Substitutions in a minibinder for a 4'-phosphopantetheinyl transferase domain-containing protein from unclassified Methylophaga

Target sequence: MRHALTRQFGTPEDEWEFIDKPNCPPMVNNLPKDTYLSLSHSNGLICFAISSSSIGLDLEYVLANRNYEALSPLVMDDEELRIITRNKNEQANNFYRLWCAKEAYYKAISRKKQLETSLKNISIPTLISDRKQWFLYEGKNQQFQLSLVVKNKPEIIKCYHYPTSSNEQMFTLTLSEEFIV

Starting binder: GEAEYDSEEKNRKLVEEFKRELIALGLLKEDSDSPLNKEVLDILDFLSGSSASRETIVQIYRKIKSLLKKAQ

Predicted structure:
């Protein structure tokens, strides 16, 4: 099962290539120290990320219905609520960018911090503008939103699509910019 | 290895379990005209169709439960 999932997804390499181990089939627990993984799947698409730094990945399928209106006050702070409501044509996109980014950040922090952290208290506008410890990258393809949060700015992000014979571009991850308001 | 499974299906099952708990506690009624009751049902519907993490769903559920208790 793990092998099938690995073949189906682009495996982002951390900041290193795989070390060539010509004669040593290491045990499963032979992962490099400080290796972080994050997995997300939505609507038949599975993504995962690998890094030498703390990392969180979230994949969401954007539905432009109104189910999120009741949820927004529970998970968005006042500035974020203004971002969602300010531009009627962008409400769903802005909601899902915020939601996806909050989930990615939440997955990137330690379990102890998760227990202490409310989603409403994760300010995505601050995360985007601060760019000191945590870096948010975003990608969009059709109705899919992908958010990646990394505790140290990576030198490079390599994205792979499986099966590799496909010419379709799935995601290009770019450092997040301000919202369209 | 099971790190792979359809998170929407797991989320649907989890949310249904939470919905049943709220009904059993008398905090939620399926046929209520209450605006809060309707909002809670909308939130649960969103979560059951989402790929949110289990921890996120639990956090939101606790907020919903608290709001419903205060409304009593």
């Amino acid at each position: 099962m793990r092998h099938a999932l690995t073949r189906q997804f682009g495996t982002p390499e951390d900041e290193w290539e795989f070390i060539d181990k010509p004669n040593c089939p290491p045990m499963v627990n032979n992962l490099p120290k400080d290796t972080y993984l994050s997995l997300s799947h939505s609507n038949g698409l599975i993504c995962f990320a690998i890094s030498s730094s703390s990392i969180g990945l979230d994949l969401e399928y954007v539905l432009a219905n109104r189910n999120y209106e009741a949820l927004s006050p529970l998970v968005m702070d006042d500035e974020e609520l203004r971002i969602i409501t300010r531009n009627k044509n962008e409400q769903a996109n802005n909601f899902y960018r915020l939601w996806c980014a909050k989930e990615a950040y939440y997955k990137a922090i330690s379990r102890k911090k998760q227990l202490e952290t409310s989603l409403k208290n994760i300010s995505i506008p601050t995360l985007i503008s601060d760019r000191k410890q945590w870096f948010l990258y975003e990608g969009k393809n059709q109705q899919f939103q992908l958010s990646l949060v990394v505790k140290n700015k990576p030198e490079i992000i390599k994205c792979y699509h499986y099966p590799t014979s496909s010419n379709e571009q799935m995601f290009t991850l770019t450092l997040s910019e301000e919202f369209i308001v | 290895g099971e790190a792979e499974y359809d998170s929407e299906e797991k989320n649907r099952k989890l949310v249904e379990e939470f919905k049943r708990e709220l009904i059993a506690l008398g905090l939620l009624k399926e046929d209520s005209d209450s605006p809060l009751n309707k909002e809670v049902l909308d939130i649960l519907d969103f979560l059951s169709g989402s790929s949110a993490s289990r921890e996120t769903i639990v956090q939101i559920y606790r907020k919903i439960k608290s709001l419903l208790k205060k409304a009593q």

The structures here are computed, not measured, so every effect on binding is a prediction.

What happens when the binder's Asp6 changes to Leu and Asp33 to Ser?

Prediction: Affinity is expected to fall. Asp6, on the binder's strand, only grazes target His41, and Leu finds no steady partner. Loop position 33 has none in either form, so the contacts leave the loss unexplained.

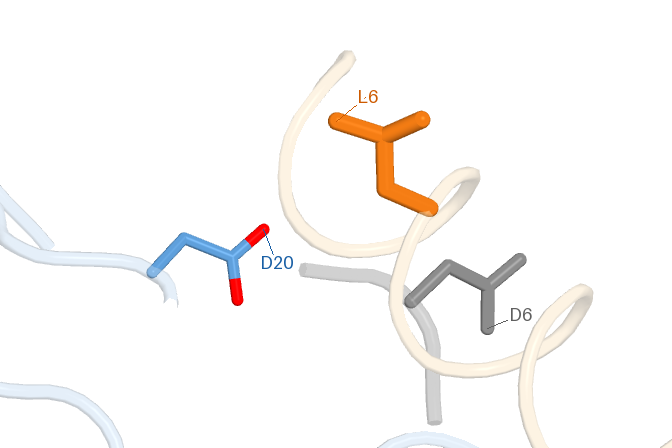
Asp6 to Leu near target Asp20, with the old binder overlaid on the new pose, the old side chain gray, the new one orange and target residues blue. Each close-up shows one of several predicted models, with close polar atoms joined by dashes; the discussion ignores those that don't recur across predictions.

How does the binder respond to Glu4 to Ala, Glu8 to Arg and Ala52 to Leu?

Prediction: The modelled interaction gets much weaker. Ala4 pairs with the target's strand, and Arg8, in the first helix, trades target Ser42 and Asn43 for His41 and a salt bridge to Asp58. Loop residue Leu52 reaches beyond target Trp99 to Glu103 and Leu119. However, the pose shifts and binder Ser51 and Thr56 each lose a hydrogen bond, suggesting that the larger side chains fit poorly.

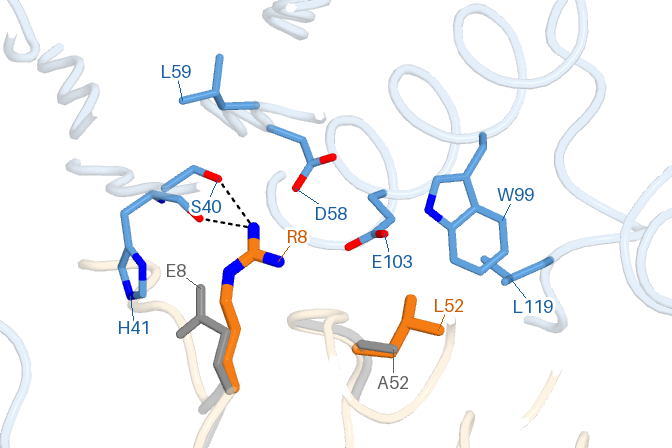
Glu8 to Arg and Ala52 to Leu, overlaid, with target His41, Asp58, Trp99 and Glu103.

What follows from Thr56 to Val, Gln59 to Glu and Ile60 to Thr in the binder's third helix?

Prediction: Predicted affinity is far lower, and the pose moves. Val56 lacks the hydroxyl that bonded to target Glu103. Glu59 loses the hydrogen bonds to the backbone of target Thr117 and Leu119, as a carboxylate cannot donate them. Smaller, polar Thr60 gives up the packing against target Leu71, Val75 and Trp99.

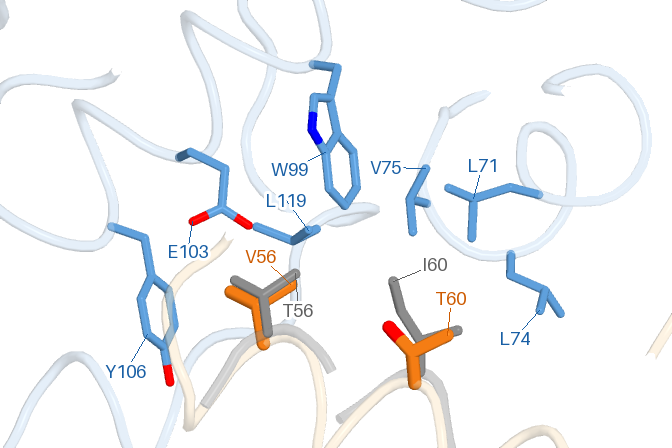
Thr56 to Val and Ile60 to Thr, with target Leu71, Trp99 and Glu103.

What about Glu39 to Asp in the second helix, with Glu55 to Arg and Thr56 to Ser in the third?

Prediction: This step is expected to enhance affinity. Asp39 still rests on target Ala70. Arg55 extends from target Tyr106 to Gln114 and Arg111, despite the like charge. Ser56 leaves target Trp99 but keeps the bond to Glu103, while binder Ala52 and Ile60 gain packing, perhaps because the helix settles closer. All three substitutions enter the working design, with none individually credited.

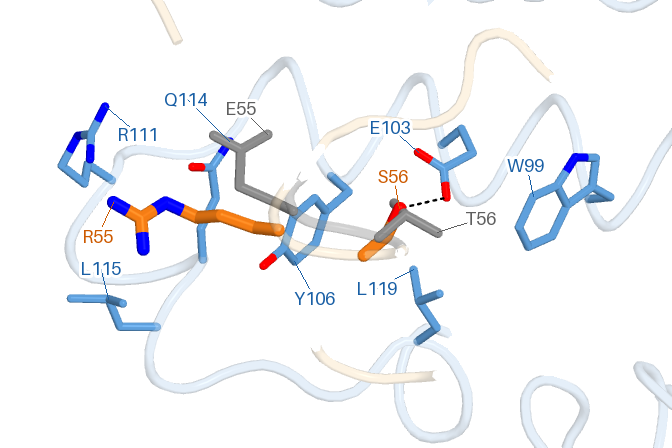
Thr56 to Ser and Glu55 to Arg, with target Glu103, Tyr106 and Arg111.

How do Asp6 to Glu, Ser51 to Lys and Gln59 to Tyr affect the working design?

Prediction: They are predicted to weaken binding greatly. Asp6 now holds the backbone of target His41 and a salt bridge to Lys107; Glu loses both. Loop residue Ser51 hydrogen-bonds to target Ser40, Asp58, Leu59 and Lys107, whereas long Lys merely lies against His41 and Ser42. Tyr59 replaces hydrogen bonds with packing.

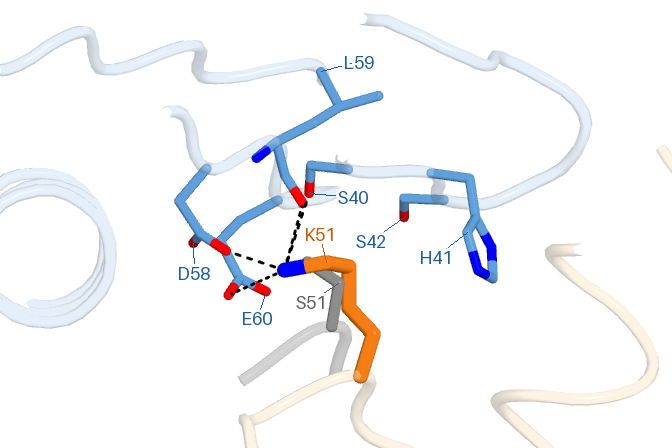
Ser51 to Lys, with target Ser40, His41, Asp58 and Leu59.

What do Glu4 to Lys, Phe46 to Tyr and Ala52 to Ile do together?

Prediction: Predicted affinity decreases sharply, and no reliable pose emerges. Beforehand, Glu4 pairs with target Leu39, Phe46 nestles among target Tyr68, Leu71, Phe95, Tyr96 and Trp99, and Ala52 touches Trp99 and Glu103. The new contacts, and thus the cause, remain uncertain.

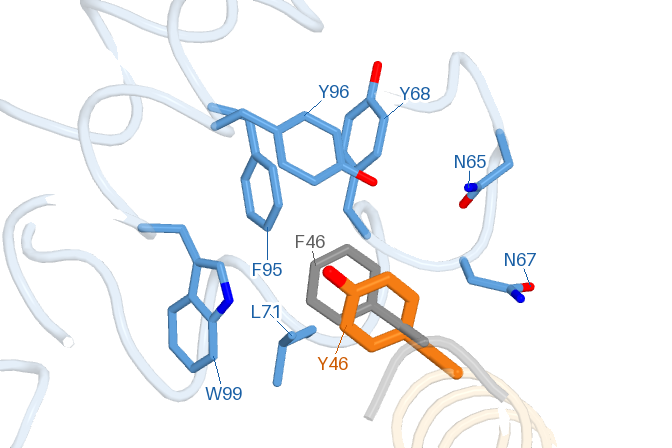
Phe46 to Tyr, with target Tyr68, Phe95, Tyr96 and Trp99.

What is the effect of Asp42 to Glu with Ala52 to Val?

Prediction: The modelled interaction gets weaker. Glu42, in the second helix, adds a hydrogen bond to its existing partner, target Asn67. Val52 keeps alanine's partners, but binder Ser56 loses target Leu119. A branched side chain may be too bulky for this loop position.

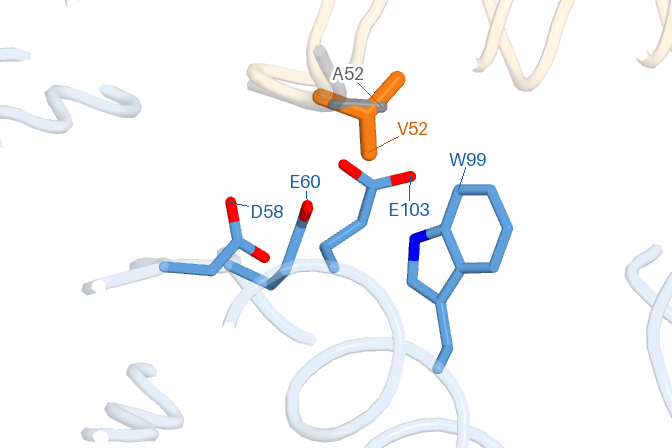
Ala52 to Val, with target Trp99 and Glu103.

How does the second helix take Asp45 to His and Phe46 to Tyr?

Prediction: The pair is expected to reduce affinity. Position 45 has no steady contact either way. Tyr46 gains target Arg66 but loses Tyr68 and Tyr96, so its hydroxyl may sit awkwardly in this largely hydrophobic pocket.

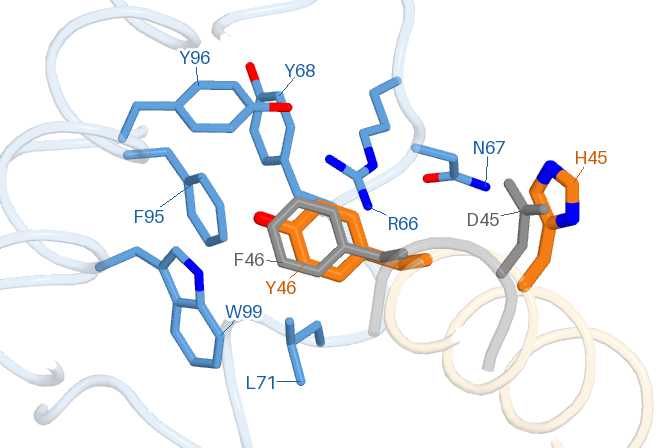
Phe46 to Tyr and Asp45 to His, with target Arg66, Tyr68 and Tyr96.

What results from Glu4 to Ile and Arg55 to Trp?

Prediction: Predicted affinity is much lower. Ile4 touches target Ile46 but abandons the backbone pairing with Leu39. Trp55 stays on target Tyr106, exchanging Arg111 and Gln114 for Leu115. Binder Glu8, Leu47 and Ala52 lose packing too, so the added hydrophobic surface apparently fails to compensate.

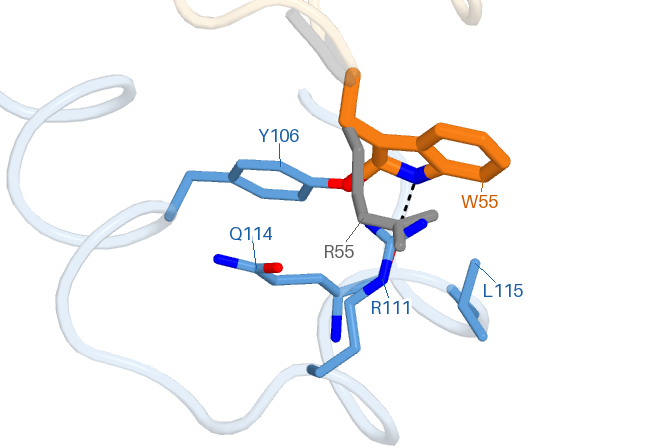
Arg55 to Trp, with target Tyr106, Arg111 and Leu115.

How do Glu2 to Asp, Glu4 to Arg and Ile60 to Val fare?

Prediction: This step is predicted to weaken binding. Neither Asp2 nor Arg4 holds the target steadily, and the pairing with target Leu39 disappears. Val60, one carbon smaller, keeps target Leu71 but loses Val75, Trp99 and Leu119, probably underfilling the patch.

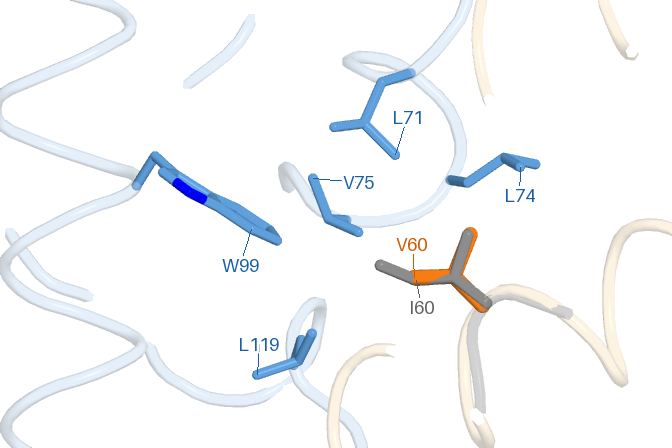
Ile60 to Val, with target Leu71, Val75, Trp99 and Leu119.

What happens with Asp42 to Arg and Ser50 to Phe?

Prediction: The modelled interaction weakens substantially. Arg42 only brushes target Asn67, where Asp packed. In the loop, Phe50 gives up serine's hydrogen bond to target Glu60 and presses on Tyr96 and Trp99. Binder Phe46 and Leu47 lose target Trp99, as though the new ring displaces them.

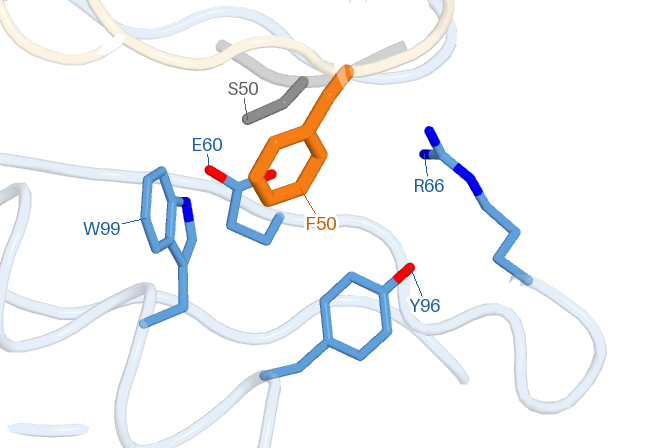
Ser50 to Phe, with target Glu60, Tyr96 and Trp99.

What comes of combining Glu4 to Arg with Gly49 to Glu?

Prediction: Predicted affinity increases, and both substitutions join the working design. Position 4 now pairs with target Leu37 as well as Leu39, and Arg bonds to the backbone of target Lys107 and Ile109. Where Gly had no partner, Glu49 in the second helix forms a salt bridge with target Arg66. Binder Glu2 and Asp6 extend the strand pairing, though Phe46 and Leu47 shed some packing. Arg4 also appeared in an unfavorable step, so its value may depend on the accompanying substitutions.

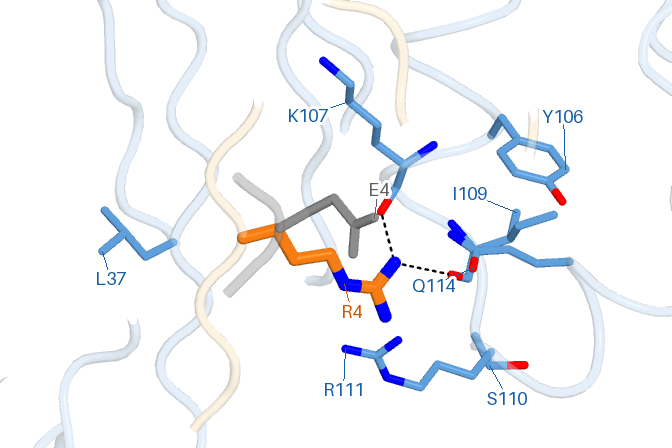
Glu4 to Arg, with target Leu37, Lys107 and Ile109.

How does this working design respond to Lys10 to His, Ile43 to Val and Ser53 to Glu?

Prediction: Predicted affinity is lower. His10, in the first helix, loses lysine's hydrogen bond to the backbone of target Cys24. Val43 retains target Ala70, Leu71 and Leu74, and Glu53 adds Tyr106 to Glu103 and Lys107. Binder Glu2 loses its strand pairing, which may contribute.

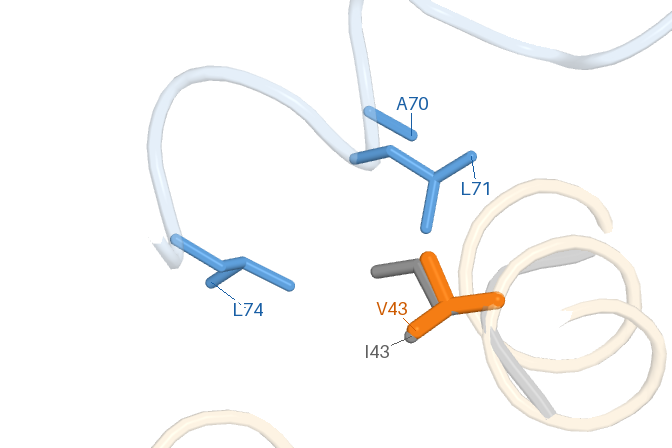
Ile43 to Val, with target Ala70, Leu71 and Leu74.

What is the effect of Arg4 to Leu and Glu49 to Tyr?

Prediction: They are expected to reduce affinity markedly. Leu4 contacts target Leu39 and His41 but loses arginine's hydrogen bonds, and binder Glu2 and Ala3 release the target's strand. Uncharged Tyr49 cannot keep the salt bridge and scarcely meets target Arg66.

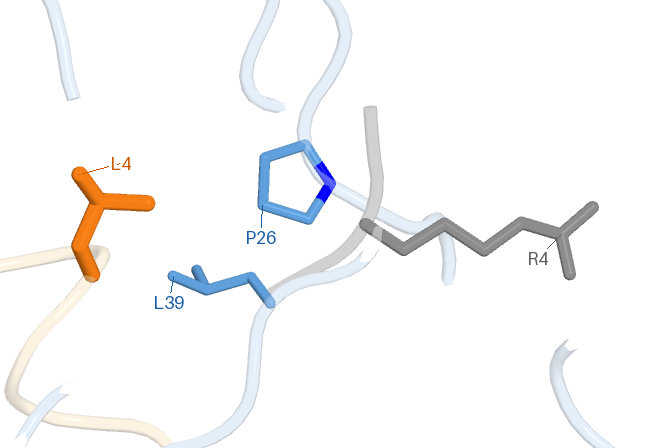
Arg4 to Leu, overlaid, with target Pro26 and Leu39.

What do Arg55 to Phe and Ser56 to Gly do?

Prediction: Predicted affinity drops steeply. Phe55 keeps target Tyr106, escapes the like charge of Arg111 and adds Thr117 and Leu119. Gly56, however, has no hydroxyl for target Glu103, loses serine's packing and may loosen the helix. Binder Asp6 and Glu8 also lose backbone bonds to target His41.

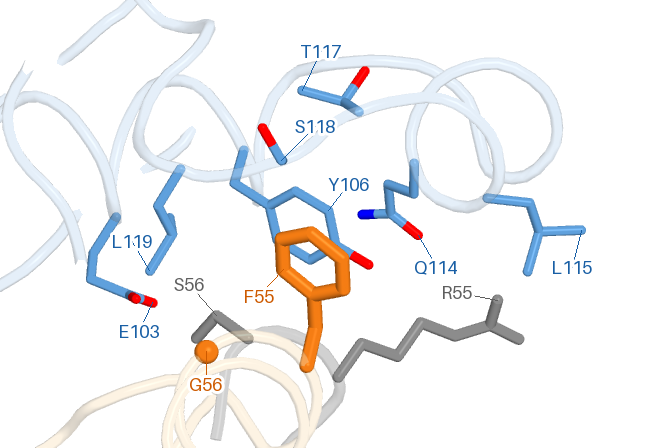
Arg55 to Phe and Ser56 to Gly, with target Glu103, Tyr106 and Leu119.

How do Gly1 to Thr and Ser53 to Lys fare?

Prediction: The pair is predicted to weaken binding greatly, with no trustworthy pose. Terminal Gly1 only skims the target, while loop residue Ser53 bonds through its backbone to target Glu103 and lies against Lys107. A lysine there might crowd or repel target Lys107, but this is conjecture.

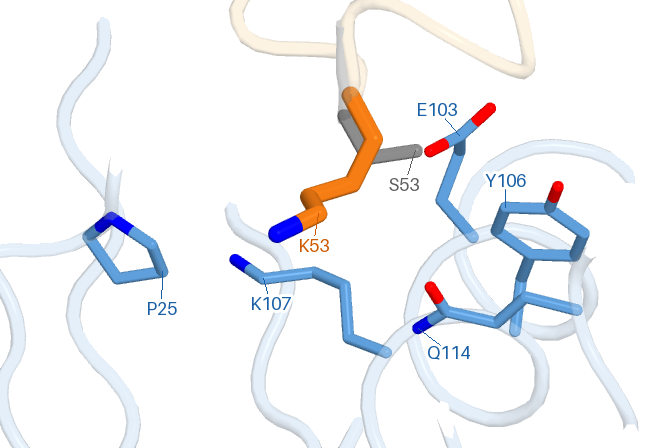
Ser53 to Lys, with target Glu103, Tyr106 and Lys107.

The best design overall carries Glu4 to Arg, Glu39 to Asp, Gly49 to Glu, Glu55 to Arg and Thr56 to Ser. Its modelled interface is confident, and its predicted affinity is far higher than at the start.

Final binder: GEARYDSEEKNRKLVEEFKRELIALGLLKEDSDSPLNKDVLDILDFLSESSASRRSIVQIYRKIKSLLKKAQ

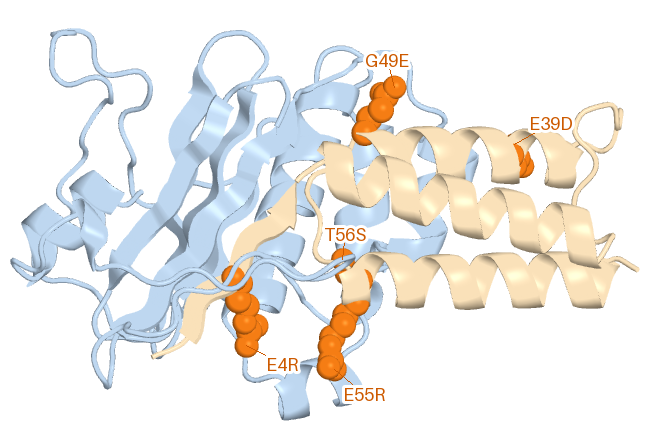
The whole final complex, with the target pale blue, the binder pale orange and side chains that differ from the start as orange spheres.

Since substitutions come in groups, the lessons for individual positions are inferences. The predictions favor a binder strand that pairs along target Thr35 to His41, with Arg4 reaching backbone oxygens and Asp6 meeting target Lys107. They favor Phe46 and Ile60 on the hydrophobic surface around target Trp99, and Glu49 opposite target Arg66. Binder positions 50 to 53 appear to need small residues, with serines supplying hydrogen bonds around target Asp58, Glu60 and Glu103. The third helix does best with a small hydroxyl at 56 for target Glu103 and Gln59 for the backbone of target Thr117 and Leu119.

The predictions disfavor bulk in the loop, Tyr at 46, smaller residues at 60, aromatic rings at 55, and extra packing gained at the cost of strand pairing.